Side-chain substitutions in a minibinder against a Paenibacillus CARDB domain-containing protein

The target is a CARDB domain-containing protein from Paenibacillus.

Target sequence: MSIFRLDAVEYGRIDARYIQSVDLTITNTGGEAFDVLIHGYYPHGVYYVGLVHAAAGATVTVPDITNQNLTFSLLLVTNINYTYSTQITVHAKNQGQLVAVFSNSDFYAIE

Starting binder: SRRRAFRRFLRAFREGRPLSDALARAYIRVMARDARQVEEDETDFGFQPGPAELTPRQIERLRRYFASVTDPRDRELIADRFEAEAQ

Computed backbone of the complex, before any changes:
Amino acid sequence: MSIFRLDAVEYGRIDARYIQSVDLTITNTGGEAFDVLIHGYYPHGVYYVGLVHAAAGATVTVPDITNQNLTFSLLLVTNINYTYSTQITVHAKNQGQLVAVFSNSDFYAIE
Amino acid sequence: SRRRAFRRFLRAFREGRPLSDALARAYIRVMARDARQVEEDETDFGFQPGPAELTPRQIERLRRYFASVTDPRDRELIADRFEAEAQ
Repeated sequence: MSIFRLDAVEYGRIDARYIQSVDLTITNTGGEAFDVLIHGYYPHGVYYVGLVHAAAGATVTVPDITNQNLTFSLLLVTNINYTYSTQITVHAKNQGQLVAVFSNSDFYAIE
Repeated sequence: SRRRAFRRFLRAFREGRPLSDALARAYIRVMARDARQVEEDETDFGFQPGPAELTPRQIERLRRYFASVTDPRDRELIADRFEAEAQ
């Protein structure tokens, strides 16, 4: 199992005030398929739950996860024991406009 | 109650026991209580704002996902996270 967490806070390095929604893309660059459980957290509750399958070599996009310009965390939990084949891209949007792009280096990752 | 069923889910998952449909639904009902379906294919799913309901195929997919987490350390780590976020 591997875990990836992206945190956005008001006035933080990833500033939640400018993130109304995100498009989450997961690319499996490896030879083993895996699943990703996706949680979106506000400080006081869960606002998104998803489960997607990433076949070997596949790209899966989860569009328009709405964060509503509030402090949030995205938690991605795979059922594969390593991180190197899980490529993550997050397109942050505000009022339909792309405002930032995040990648693996913006996530805290644990194997 | 919803909270009691969720605690039964956490216990079963921590112990590595196979989840029943009822326990998998208990997880979703707590975690997606303020969510609605966003994206879906036959077995993939996503929920944000609104009530959530999964098809039997999606519930089986979720049960298989939790069964695939076999390391006791991983089960404990994830269960602790779910419990904390459900408070």

None of these binders has been made or assayed, so every structure and every effect on binding is a computed prediction.

What happens when the starting binder, our first incumbent, takes Y27I/I78P?

Prediction: This design is expected to be a much weaker binder. In the incumbent, Y27 rests against target L37 and H39 and hydrogen-bonds to H39, while I78 meets target M1 and V77. The variant cannot be placed reliably. Proline may disrupt the fourth helix and isoleucine cannot make tyrosine's hydrogen bond, so either could be responsible.

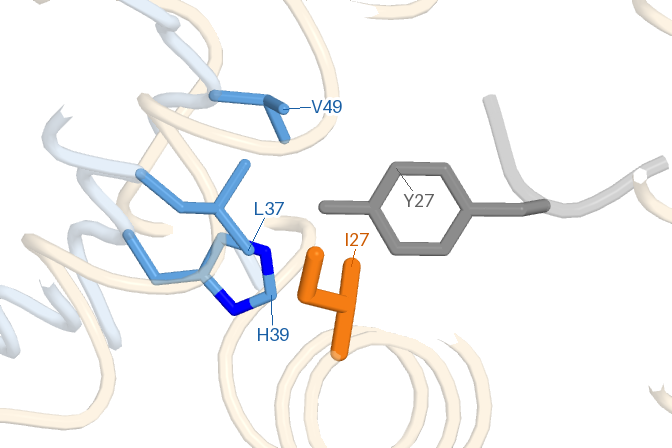
Y27I is overlaid on the incumbent's pose, with the old side chain gray, the new one orange and target L37, H39 and V49 blue. In every panel, a dashed line is a polar contact in that particular model; the description keeps to bonds found in a majority of the models.

How does L77F/F82E, in the fourth helix, fare?

Prediction: A much weaker binder is expected, with no dependable binding mode. The incumbent's L77 touches target I3, and its F82 covers target L37 and H39. Burying a glutamate beside leucine is plausibly costly, though the added bulk at binder position 77 may also matter.

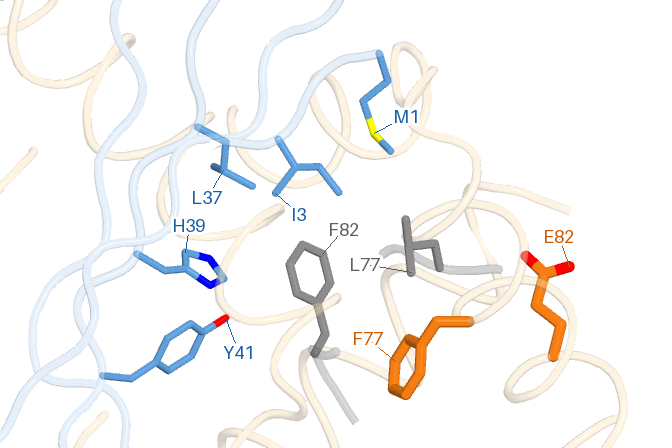
L77F/F82E is overlaid on the incumbent's pose near target I3, L37 and H39.

What if two leucines come in, as M31L/F66L?

Prediction: The result should be a much weaker binder. Binder M31 lies against target H39, whereas L31 only grazes H39, V46 and V49. Binder positions 66 and 27 both lose contact with target L37. Leucine may lack the reach of methionine, the breadth of phenylalanine, or both.

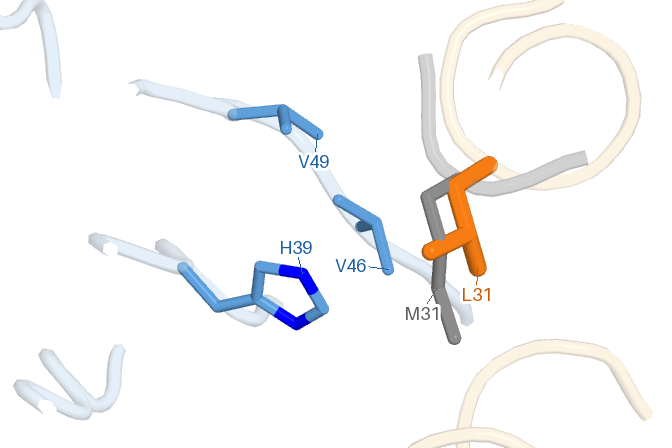
M31L is shown beside target H39, V46 and V49.

Where does F47W/F82I leave us?

Prediction: This design is expected to bind about as well as the incumbent, which stays. Binder position 47 keeps its hydrogen bond to target V49, a backbone pairing that needs no particular side chain. Binder I82 keeps target H39 but gives up L37, suggesting that a ring is dispensable there.

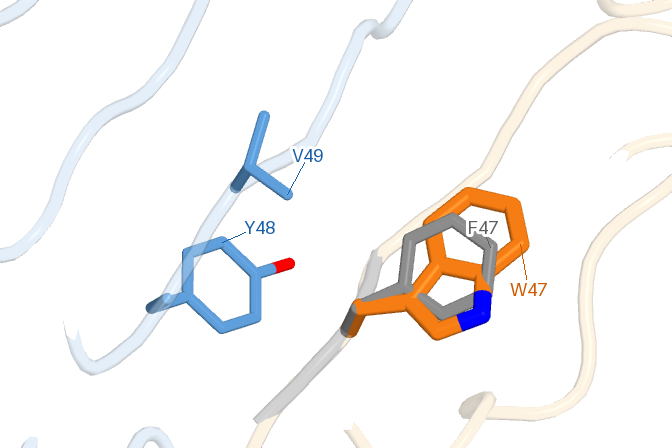
F47W appears with target Y48 and V49.

What comes of removing two acids with D44T/E85L?

Prediction: It is expected to be a stronger binder, and becomes the incumbent. Where binder E85 meets only target Y41, L85 spreads across H39, Y41 and V46, a patch that seems to suit a nonpolar side chain. Binder D44 touches target V52 and hydrogen-bonds to the H53 backbone; T44 makes only light contact, but its neighbor T43 now pairs with that backbone. Either substitution could supply the gain.

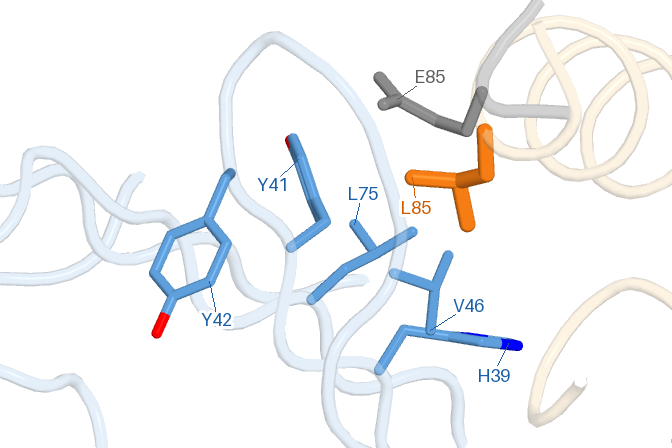
E85L is shown among target H39, Y41 and V46.

How about L62I/Y65M, in the third helix?

Prediction: We expect a much weaker binder. The incumbent's L62 only brushes target L37 and L51, but its Y65 nestles among target D35, L37, L51 and N79 and hydrogen-bonds to the V77 backbone. The variant's placement is uncertain, though losing that broad ring is the likelier cause.

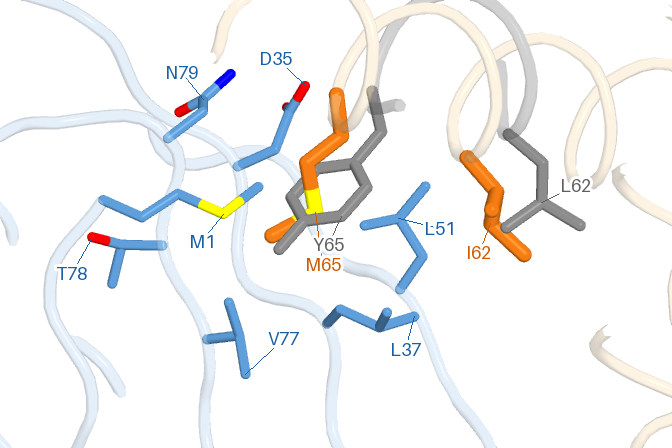
L62I/Y65M appears with target D35, L37, L51, V77 and N79.

Does moving a side-chain branch, with I78L, matter?

Prediction: This design is expected to be a stronger binder, and the substitution is carried forward. Both isomers contact target M1 and V77, while binder D74 gains a hydrogen bond to the M1 backbone. Here the credit belongs to a single substitution. Leucine generally suits helices better than isoleucine and may seat this one more comfortably.

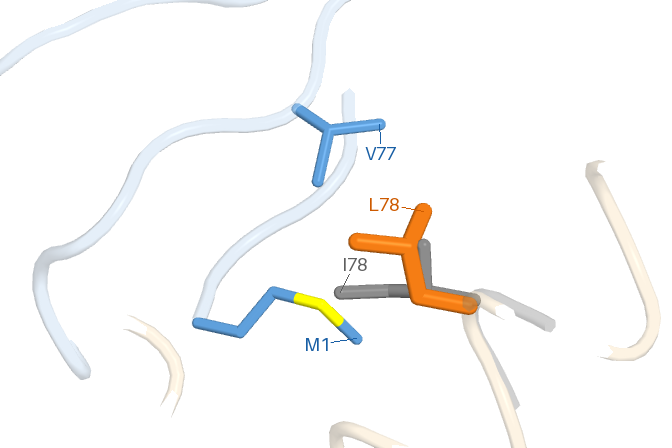
I78L is shown against target M1 and V77.

What follows from A32V/F45M?

Prediction: Binding should be about the same, and the incumbent stands. Binder V32 rests on target V49, which alanine only skims, but binder F47 loses its packing there. Binder M45 retains phenylalanine's packing and backbone hydrogen bond with target L51, so another long nonpolar side chain apparently serves.

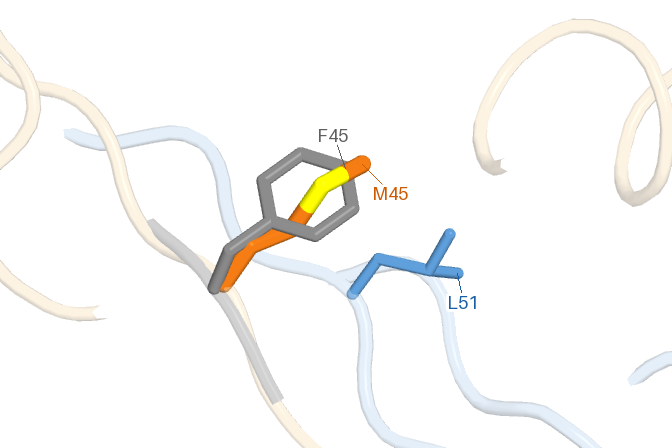
F45M appears beside target L51.

And what of Y27L/Q87S?

Prediction: The design is expected to be a much weaker binder. Binder Y27 hydrogen-bonds to target H39 and leans on V49, whereas L27 holds no lasting contact. The binder's terminal Q87 has only a glancing contact with target H44 to lose, which points to the tyrosine as the probable cause.

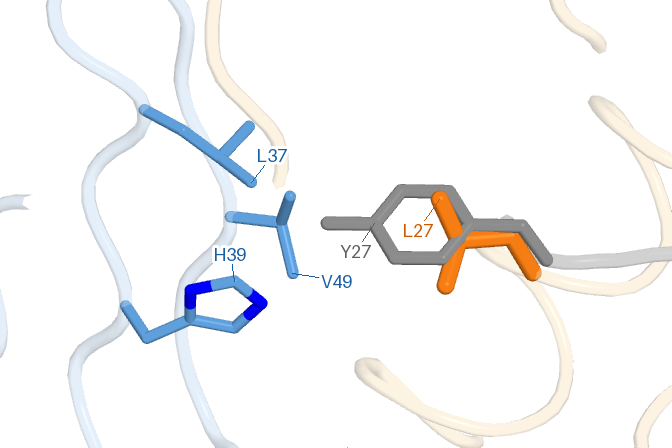
Y27L is shown with target L37, H39 and V49.

What does F47M/Y65H do?

Prediction: A much weaker binder is expected. Binder M47 keeps the backbone bond to target V49 but not the packing. Binder H65 still bonds to the target V77 backbone and touches L37, N79 and now T78, yet loses D35 and L51. Hydrogen bonds from binder T43 and S68 also disappear. The smaller, more polar ring may fill this site poorly.

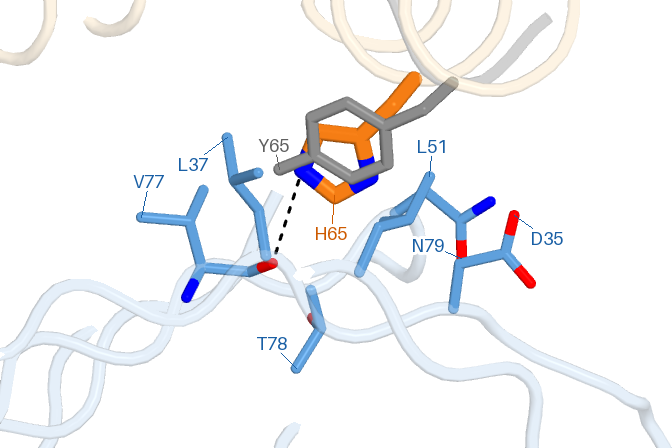
Y65H appears among target D35, L37, L51, V77, T78 and N79.

How does the binder respond to F45L/Y65E?

Prediction: It should be a much weaker binder, and no trustworthy arrangement emerges. In the incumbent, both rings contact target L51. Glutamate would bring charge next to the target's leucines and acidic D35, a likely penalty, although F45L may contribute.

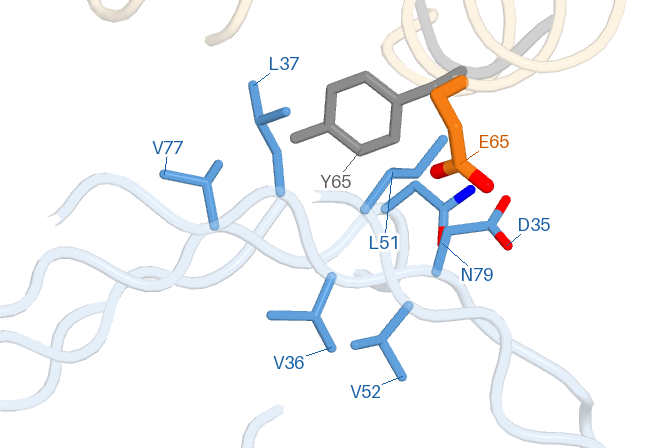
Y65E is overlaid on the incumbent's pose near target D35, L37, L51 and N79.

What would you expect from A24I/F82L?

Prediction: This is expected to be a stronger binder, and it takes over as incumbent. Binder position 24 has no persistent target contact before or after, and L82 only grazes target H39, where F82 covers both L37 and H39. These contacts do not explain the gain. Elsewhere, binder M31 picks up target V46 and binder F66 picks up target L37, so the helices may settle differently.

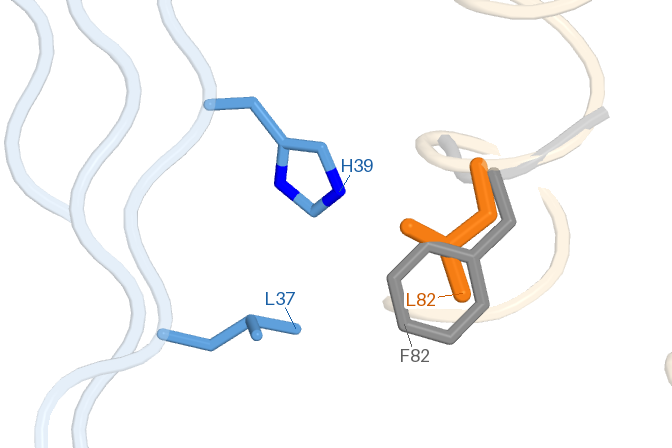
F82L is shown beside target L37 and H39.

What happens when R61Q/L62E shifts the charge of the third helix?

Prediction: We expect a much weaker binder. Binder R61 lies along target L51, which Q61 scarcely reaches, and E62, like L62, makes only faint contact. Binder Y27 and M31 both lose their packing on target V49. An acid near target L37 and V49 may be unwelcome, as may losing a positive charge near target D35.

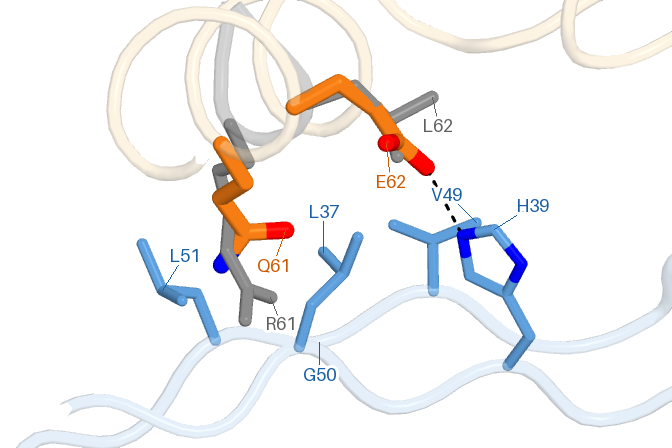
R61Q/L62E appears near target L37, V49 and L51, with the incumbent overlaid on the new pose.

How does the added bulk of G46T/L78F play out?

Prediction: A binder of similar strength is expected, so the incumbent remains. Binder T46 loses glycine's faint contacts, while F78 adds target L37 to M1 and V77. The binder shifts, and its M31 and R61 lose their packing on target V49 and L51, respectively. Gains and losses may cancel.

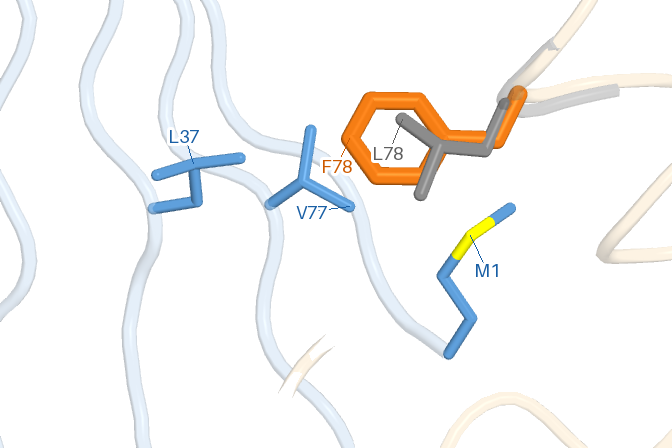
L78F is shown with target M1, L37 and V77.

What about T43E/T44D, which restores the starting aspartate?

Prediction: Binding is expected to be roughly unchanged, and neither substitution is kept. Binder position 43 loses its backbone pairing with target H53, but D44 bonds to the H53 backbone and contacts target V52. Binder R61 also forms a salt bridge with target D35. The two ways of holding H53 look comparable, hinting that E85L drives the earlier gain.

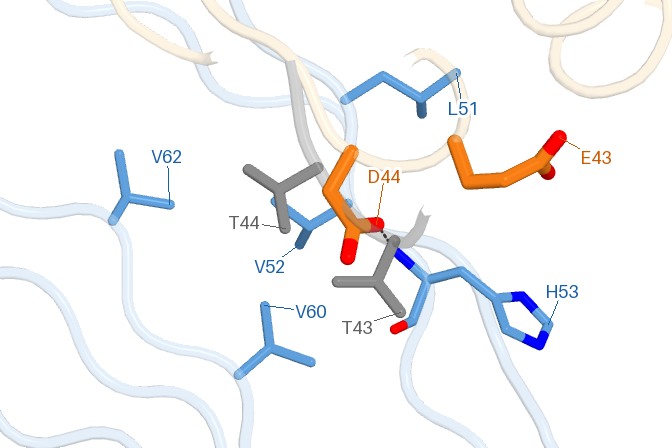
T43E/T44D appears beside target L51, V52 and H53.

What is the effect of Q48V/Y65F?

Prediction: This design should bind about as well as the incumbent and does not replace it. Binder V48 loses glutamine's contact with target Y48 and its hydrogen bond to the T66 backbone. Binder F65 cannot hydrogen-bond to target V77, but keeps tyrosine's packing and adds V77 and T78. The ring seems to matter more than its hydroxyl.

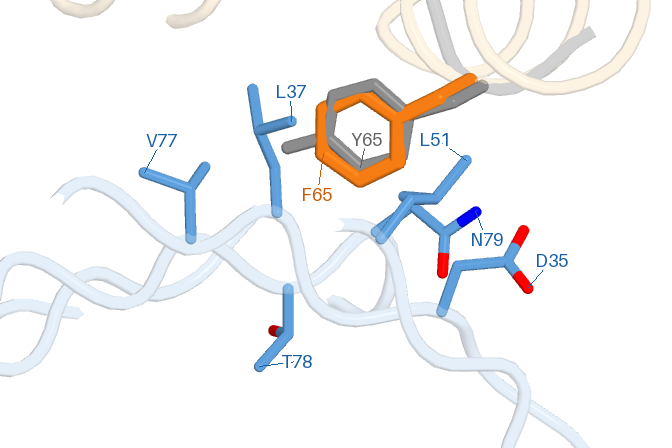
Y65F is shown among target D35, L37, L51, V77, T78 and N79.

The best design of the series carries A24I/D44T/I78L/F82L/E85L and is expected to be a much stronger binder than the start.

Final binder: SRRRAFRRFLRAFREGRPLSDALIRAYIRVMARDARQVEEDETTFGFQPGPAELTPRQIERLRRYFASVTDPRDRELLADRLEALAQ

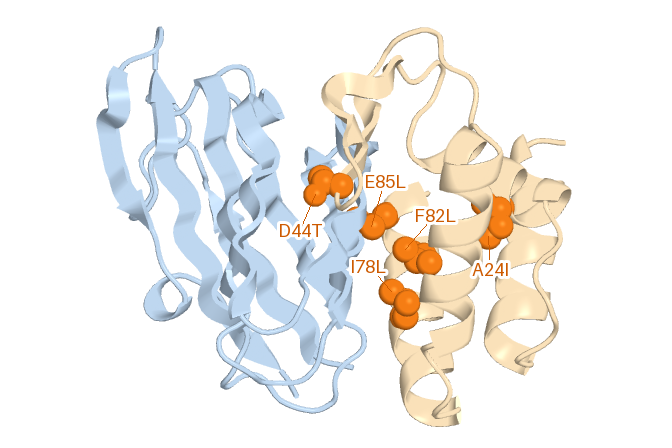
The final complex shows the target in pale blue and the binder in pale orange, with side chains that differ from the start as orange spheres.

So what does this target want? The predictions favor largely nonpolar coverage of its sheet, with a tyrosine at binder position 27 to hydrogen-bond to target H39, and tyrosine or phenylalanine at 65 against target L37 and L51. They favor leucine at binder position 78 against target M1 and V77 and, less certainly, at 85 against target H39, Y41 and V46. Binder positions 45 and 47 pair with the target's backbone and accept some other large nonpolar side chains, while 82 can be aliphatic.

The warnings all come from paired substitutions, so each is an inference. In the binder, the predictions favor keeping M31, R61 and F66, and avoiding aliphatic replacements at 27, methionine, histidine or glutamate at 65, glutamate at 62 or 82, and proline at 78.